Q: What surface does this minibinder cover on its target, a GRAM domain-containing protein from Nitrososphaerota?

Target: MSEAEPRPGERLIIQEDCAEDKLKNGILTLTNQRLIFEKTEGRMTTLSKKTEEVLLDIPLEKISASKSEGFIIAKVVVELSDRSYKFGVLNTGHWAKEIMTQVNKSKPT

Starting binder: PSLEETRRRYNRVADAFVAYVDRQIDSGAFSEDDEISDYLIMIAHALLRAREAGDVERYRQAFDRLRAIAEYEGLEEVLRILNQ

A: It covers several strands and neighboring loops, where the target's hydrophobic Ile72, Ile73 and Leu90 lie alongside charged Asp17, Asp21, Lys24 and Lys75. All structures and outcomes here are computed predictions, with no binding measured. Replaced residues are always the binder's, and the partners they touch are the target's.

Q: What do tyrosine 39 to phenylalanine and histidine 45 to asparagine do to binding? In helix 2, Tyr39 rests on Ile73 and His45 hydrogen-bonds to the Gly42 backbone.

A: Predicted binding becomes much stronger, and both replacements carry forward. Phe39 touches Ile73, Lys75 and Gly88, while Asn45 meets Asp17, Met44 and Lys49. The binder shifts, with helix 1 leaving Ile72 and Ile73 and gaining Arg43 and Met44. Losing the hydroxyl may help the ring settle, though neither replacement is tested alone.

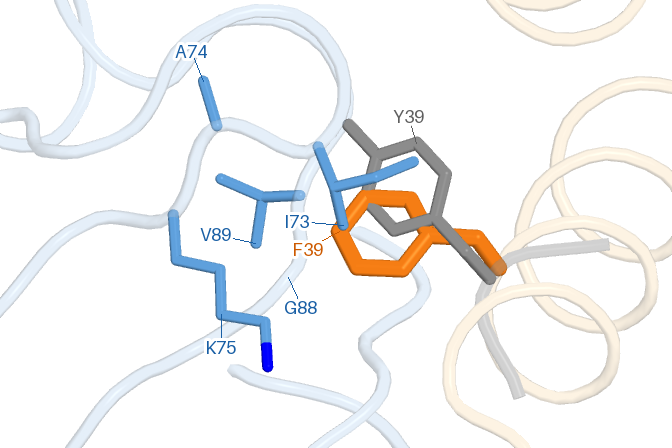
Tyrosine 39 to phenylalanine, old side chain gray and new orange, with target Ile73, Lys75 and Gly88 in blue. Only one of the repeated predictions is pictured each time, with dashes for its possible hydrogen bonds; the text follows the consensus of the predictions, so the two can differ.

Q: Is the binder stronger or weaker with aspartate 38 to arginine and alanine 46 to serine? In helix 2, Asp38 pairs with Lys24 and Ala46 touches Leu90.

A: Stronger, by prediction, and this becomes the running best. Arg38 forms a salt bridge with Asp21 and keeps a backbone hydrogen bond to Asn25, while Ser46 stays on Leu90. The binder's Asp33 takes over Lys24, so pairing both target charges may explain the gain.

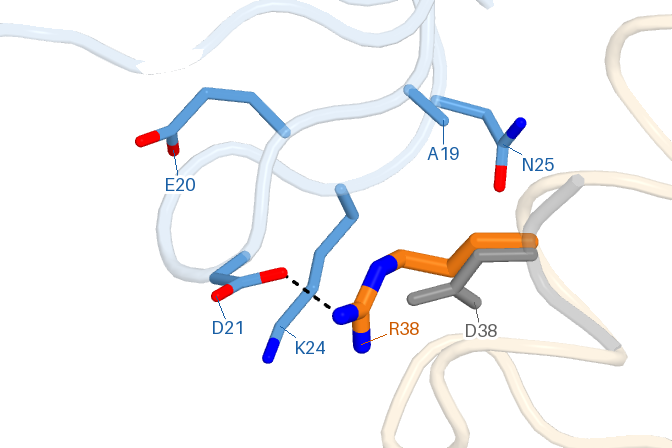
Aspartate 38 to arginine, with target Asp21, Lys24 and Asn25.

Q: Do aspartate 26 to glutamate and asparagine 45 to histidine strengthen binding? Asp26, in helix 1, pairs with Arg43, and Asn45 touches Asp17 and Met44.

A: No, predicted binding matches the running best, which stays. Glu26 loses the salt bridge and His45 keeps both partners. That suggests the bridge is dispensable, and hints that Phe39 mattered more in the first step.

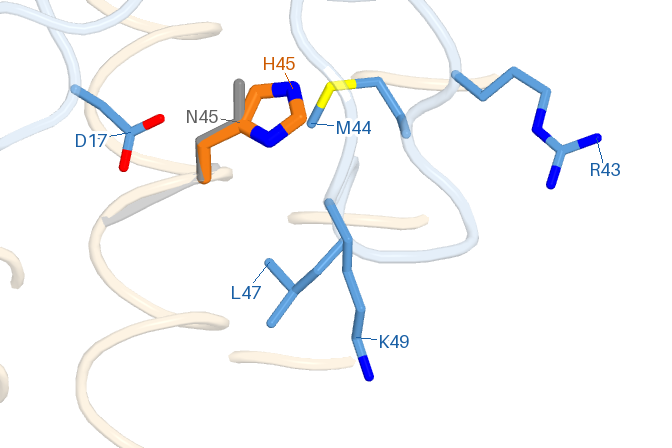
Asparagine 45 to histidine, with target Asp17 and Met44.

Q: Is binding tighter or looser with valine 21 to phenylalanine and isoleucine 41 to histidine? Val21 in helix 1 and Ile41 in helix 2 both touch Met44, and Ile41 also meets Asn25.

A: Neither, in the prediction, so the pair is dropped. Both positions let go of Met44, but His41 hydrogen-bonds to Asn25, which may compensate.

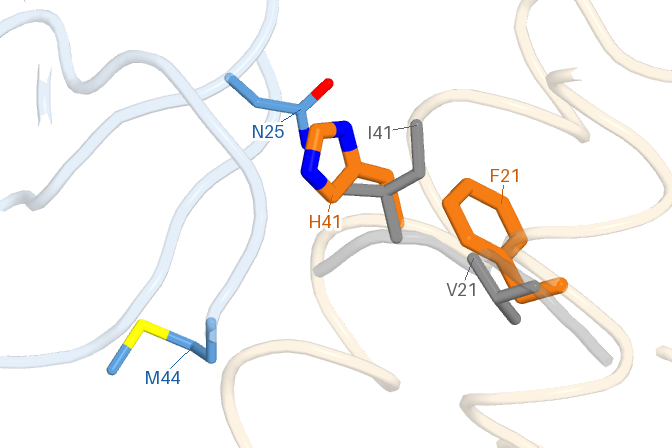
Isoleucine 41 to histidine and valine 21 to phenylalanine, with target Asn25 and Met44.

Q: Suppose I introduce isoleucine 41 to leucine and isoleucine 43 to tryptophan. Ile41 lies against Asn25 and Met44, while Ile43 only grazes Leu90. What happens?

A: Predicted binding falls sharply. Leu41 keeps both partners and Trp43 reaches Leu90, but the binder's Met42 and Ser46 lose that leucine. The bulky ring probably displaces its neighbors.

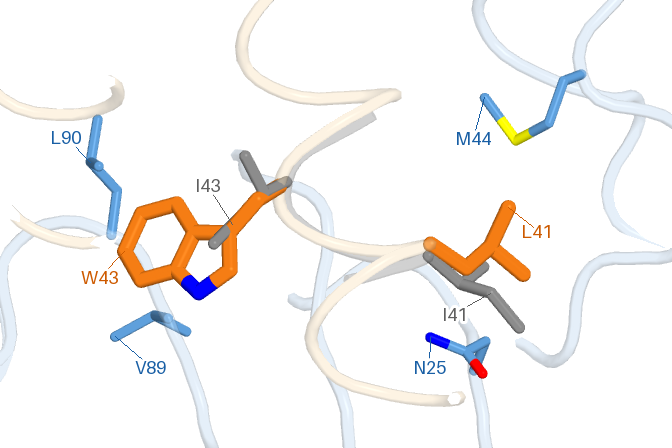
Isoleucine 41 to leucine and isoleucine 43 to tryptophan, with target Asn25, Met44 and Leu90.

Q: What follows from asparagine 45 to tyrosine and arginine 65 to histidine? Asn45 touches Asp17 and Met44; Arg65, in helix 3, hydrogen-bonds to the backbones of Ile72, Val89 and Leu90.

A: Modelled binding becomes weaker. His65 loses the bond to Val89, Tyr45 adds Lys49, and the binder's Ile25 and Ile41 leave Met44. Either histidine's shorter reach or tyrosine's bulk could be responsible.

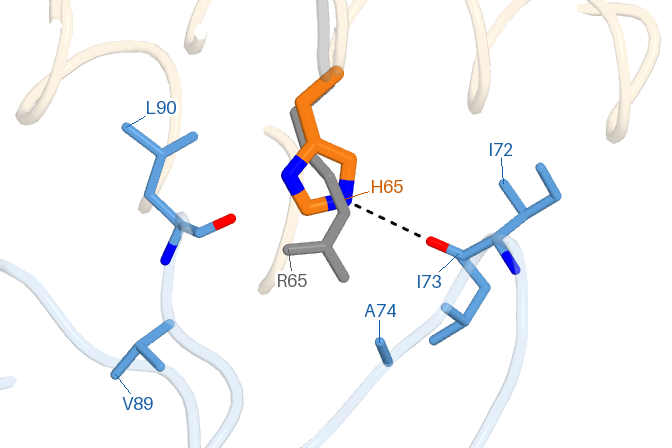
Arginine 65 to histidine, with target Ile72, Val89 and Leu90.

Q: Do glutamate 32 to glutamine and glutamate 35 to lysine make a stronger or weaker binder? Glu32, in a loop, touches Lys24; Glu35, in helix 2, touches Ile73 and pairs with Lys75, close to Asp21.

A: A weaker one is predicted. Gln32 gains hydrogen bonds to Lys39 and the Asn25 backbone, but Lys35 hardly engages the target. Reversing the charge beside Lys75 is the likely cost.

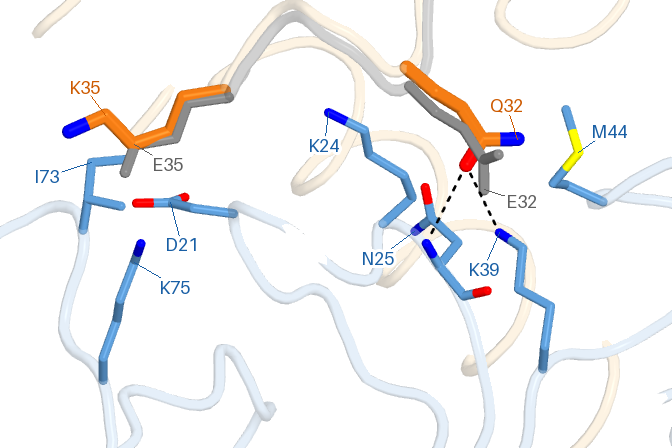
Glutamate 32 to glutamine and glutamate 35 to lysine, with target Asn25, Lys39 and Lys75.

Q: Does binding improve with isoleucine 41 to tryptophan and glutamate 52 to phenylalanine? Ile41 touches Asn25 and Met44; Glu52, farther along helix 2, has no lasting partner.

A: No, it is predicted to weaken. Trp41 only brushes those residues, the binder's Ile25 loses Met44, and Phe52 finds no partner. Tryptophan may be too large for this spot.

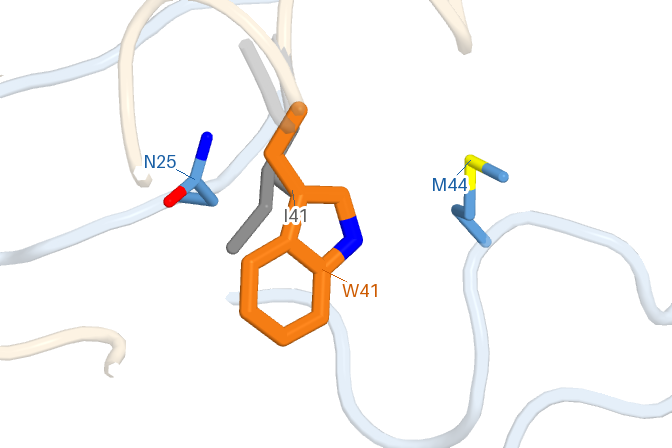
Isoleucine 41 to tryptophan, with target Asn25 and Met44.

Q: Do aspartate 22 to glycine and aspartate 26 to glutamate tighten or loosen binding? In helix 1, Asp22 hydrogen-bonds to the Thr45 backbone and Asp26 pairs with Arg43.

A: Neither; the variant is expected to bind about as well, and is not kept. Both interactions disappear and Gly22 merely skims Met44, so these polar contacts seem to contribute little.

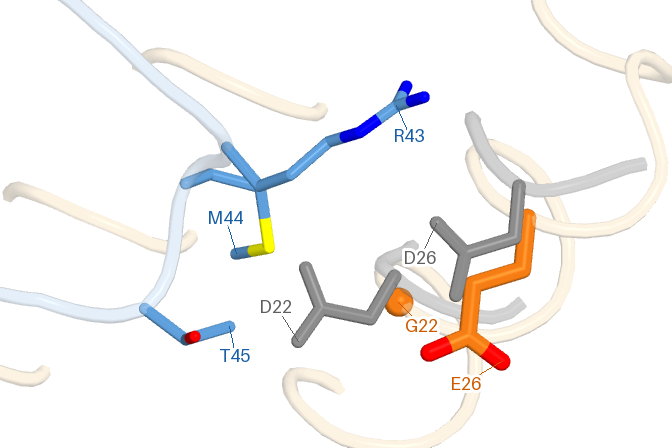
Aspartate 22 to glycine and aspartate 26 to glutamate, with target Arg43, Met44 and Thr45.

Q: Say the next step is arginine 49 to histidine and glutamate 52 to alanine. In helix 2, Arg49 forms a salt bridge with Asp17 and Glu52 is unengaged. What happens?

A: Computed binding stays put, as does the running best. His49 hydrogen-bonds to Asp17 and Ala52 remains free. A hydrogen bond apparently serves about as well as the salt bridge here.

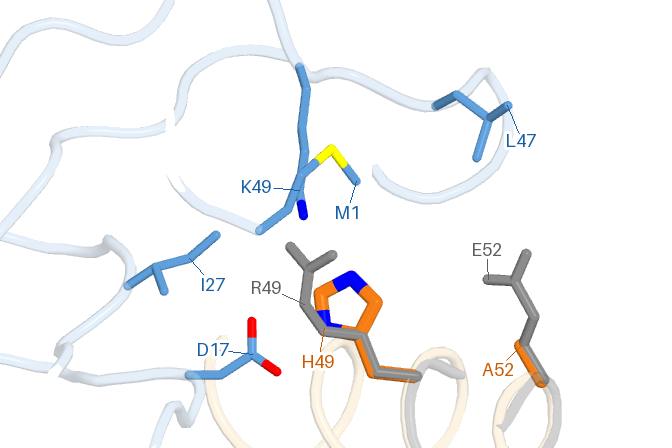
Arginine 49 to histidine and glutamate 52 to alanine, with target Asp17 and Leu47.

Q: What is the effect of asparagine 45 to arginine and arginine 65 to alanine? Asn45 meets Asp17 and Met44, while Arg65 holds the target backbone at Ile72, Val89 and Leu90.

A: Essentially none is predicted, and the running best stands. Arg45 keeps both partners, while Ala65 loses the hydrogen bonds. The binder's Arg58 gains a salt bridge with Glu16, but the contacts do not clearly explain why the loss is tolerated.

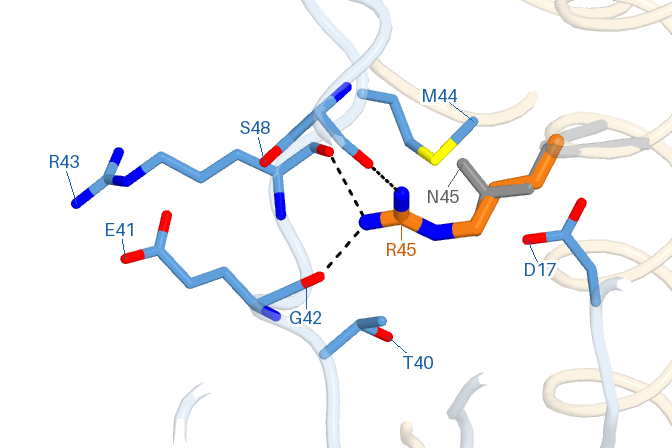
Asparagine 45 to arginine, with target Asp17 and Met44.

Q: Is the binder stronger or weaker with isoleucine 41 to histidine and asparagine 45 to threonine? Both old residues touch Met44, with Ile41 also on Asn25 and Asn45 on Asp17.

A: Neither; it is modelled as equivalent and is not kept. Those contacts persist, with new hydrogen bonds from His41 to Asn25 and Thr45 to Asp17. These may only repay the cost of taking polar groups out of water.

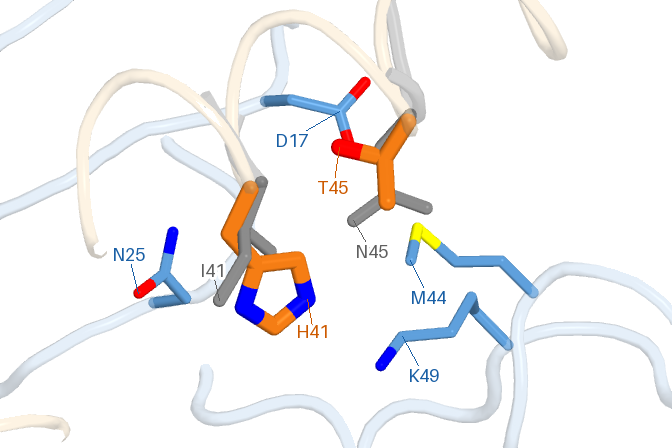
Asparagine 45 to threonine and isoleucine 41 to histidine, with target Asp17, Asn25 and Met44.

Q: Do glutamate 32 to aspartate and arginine 65 to aspartate bring stronger binding? Glu32 touches Lys24, and Arg65 bonds to the backbones of Ile72, Val89 and Leu90.

A: No, predicted binding weakens. Asp32 keeps Lys24, while Asp65 touches Leu90 without the hydrogen bonds. Since alanine can be tolerated there, a negative charge near backbone carbonyls may be the problem.

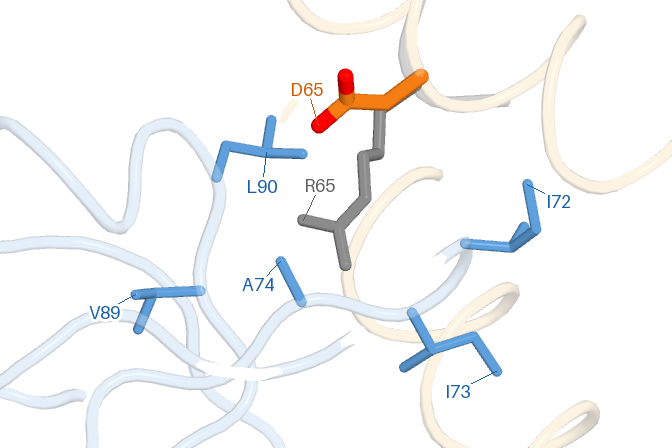
Arginine 65 to aspartate, with target Ile72, Val89 and Leu90.

Q: Is the hold tighter or looser with arginine 38 to asparagine and methionine 42 to aspartate? Arg38 pairs with Asp21; Met42, midway along helix 2, nestles against Asp17, Cys18, Val89 and Leu90.

A: Far looser, by prediction. Asn38 keeps only the backbone bond to Asn25, and Asp42 contacts only Cys18. Losing a salt bridge and hydrophobic packing, while placing an acid near the target's Asp17, plausibly accounts for the drop.

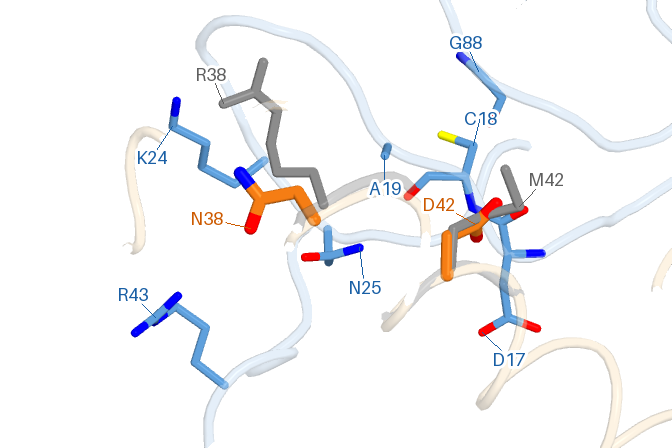
Methionine 42 to aspartate and arginine 38 to asparagine, with target Asp17, Cys18 and Asn25.

Q: What happens if I introduce glutamate 35 to phenylalanine and leucine 48 to threonine? In helix 2, Glu35 pairs with Lys75 and Leu48 rests on Leu47.

A: Expected binding decreases. Phe35 spreads over Ala19, Glu20, Asp21, Ile73 and Lys75 but cannot form a salt bridge, and Thr48 loses Leu47. The ring's broad contact seemingly fails to offset those losses.

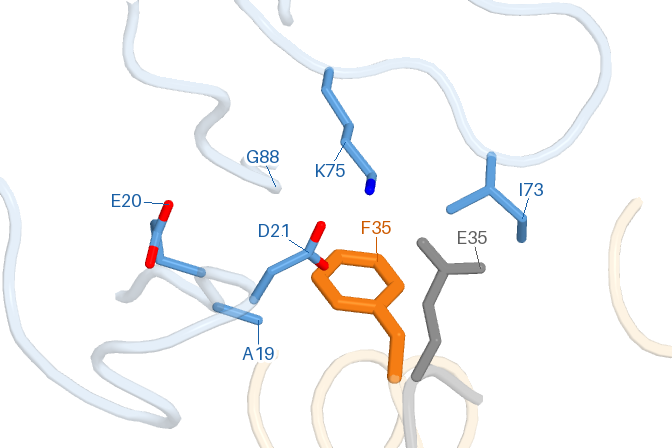
Glutamate 35 to phenylalanine, with target Asp21, Ile73 and Lys75.

Q: How do asparagine 45 to isoleucine and tyrosine 72 to glutamine affect binding? Asn45 touches Asp17 and Met44; Tyr72, in helix 3, lies against the target's Ile72.

A: It becomes weaker in the prediction. Both new residues keep those partners, but the binder's Ile25 and Ile41 lose Met44. Ile45 may disturb that packing, or glutamine may cover Ile72 less well than a ring does.

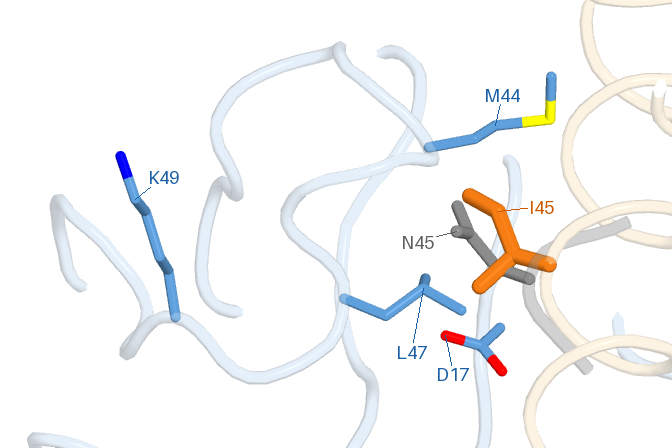
Asparagine 45 to isoleucine, with target Asp17 and Met44.

Q: Do isoleucine 25 to leucine and methionine 42 to serine give a stronger or weaker binder? Ile25, in helix 1, touches Met44, and Met42 spans Asp17, Cys18, Val89 and Leu90.

A: A weaker one, as modelled. Leu25 scarcely reaches Met44, Ser42 retains only Cys18, and the binder's Phe39 slips off Ile73 and Lys75. Serine, like aspartate, is probably too short and polar to fill methionine's place.

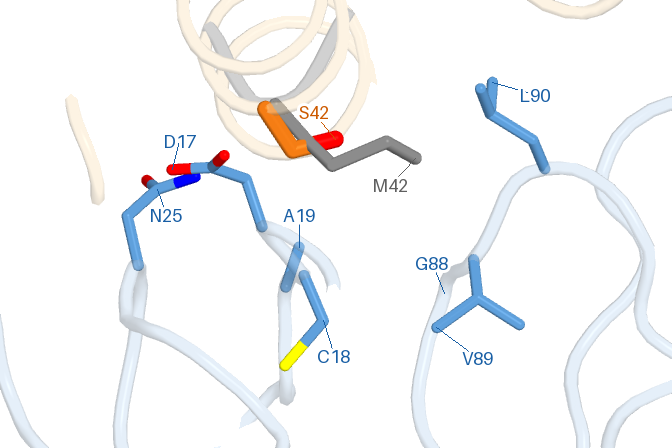
Methionine 42 to serine, with target Cys18, Val89 and Leu90.

Q: Does binding strengthen with glutamate 35 to aspartate and arginine 65 to aspartate? Glu35 meets Ile73 and Lys75, and Arg65 bonds to the target backbone around Ile72 and Leu90.

A: No, computed binding weakens. Asp35 keeps the Lys75 salt bridge but loses Ile73, and Asp65 again lacks the backbone bonds. The recurrence casts suspicion on Asp65, though the shorter Asp35 may contribute.

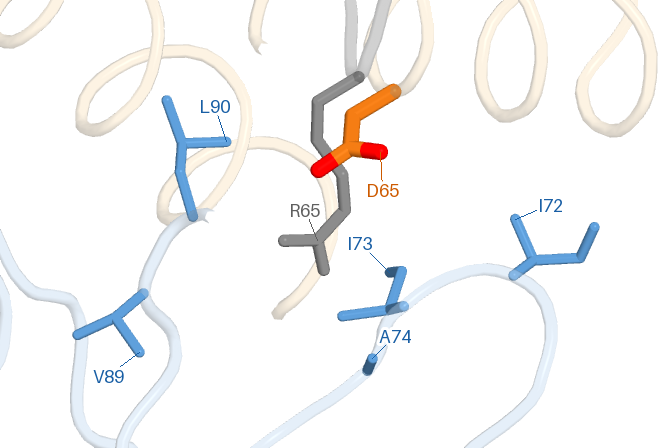
Arginine 65 to aspartate, with target Ile72, Ile73 and Leu90.

Q: Is binding tighter or looser with arginine 38 to aspartate and arginine 65 to alanine? Arg38 pairs with Asp21, and Arg65 bonds to the backbones of Ile72, Val89 and Leu90.

A: Looser, by prediction. Asp38 pairs with Lys24 in place of the binder's Asp33, the Asp21 bridge is gone, and Ala65 only grazes Leu90. Ala65 is tolerated alongside Arg45, so losing Arg38 is the likelier cause.

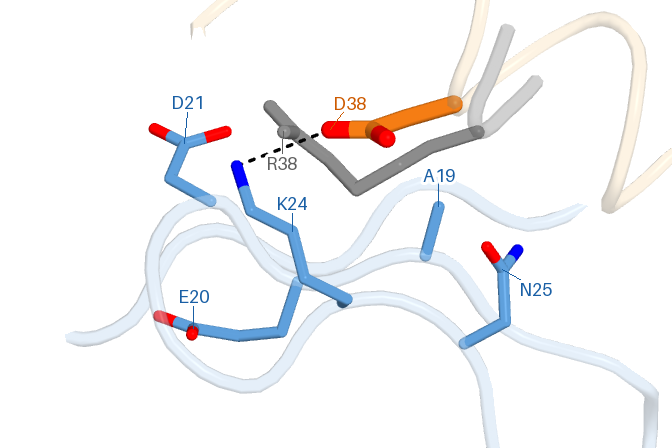
Arginine 38 to aspartate, with target Asp21, Lys24 and Asn25.

Q: Which design is best overall?

A: The one from the second step, predicted to bind far better than the start, with a confidently modelled interface. It carries tyrosine 39 to phenylalanine, histidine 45 to asparagine, aspartate 38 to arginine and alanine 46 to serine.

Final binder: PSLEETRRRYNRVADAFVAYVDRQIDSGAFSEDDEISRFLIMIANSLLRAREAGDVERYRQAFDRLRAIAEYEGLEEVLRILNQ

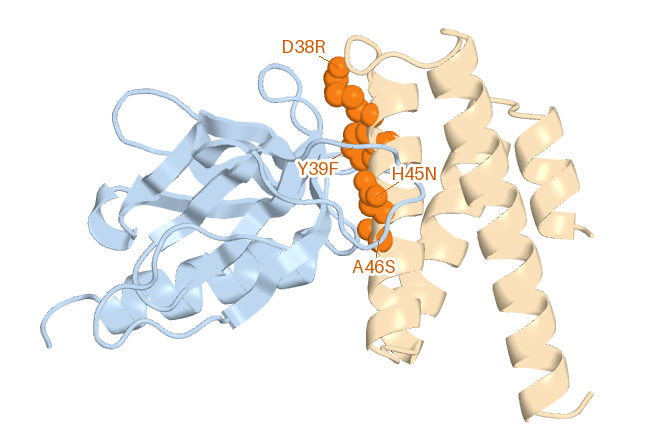
The final complex, target pale blue and binder pale orange, with side chains that differ from the start as orange spheres.

Q: What does this target want from a binder?

A: Replacements come in pairs throughout, so single-position preferences are inferences. The predictions favor an interface carried by helix 2, with a hydrophobic center: Phe39 against the target's Ile73 and Gly88, and a long, nonpolar Met42 against Val89 and Leu90. Beside it they favor complementary charges, with the binder's Arg38 facing Asp21, Glu35 facing Lys75 and Asp33 facing Lys24. In helix 3, Arg65 suits the target's backbone, although it is not always needed.

There is latitude at binder positions 22, 26 and 49, while position 41 accepts isoleucine or histidine, and 45 accepts asparagine, histidine, threonine or arginine. The predictions disfavor designs with tryptophan at 41 or 43, tyrosine or isoleucine at 45, a short polar residue at 38 or 42, lysine or phenylalanine at 35, or aspartate at 65.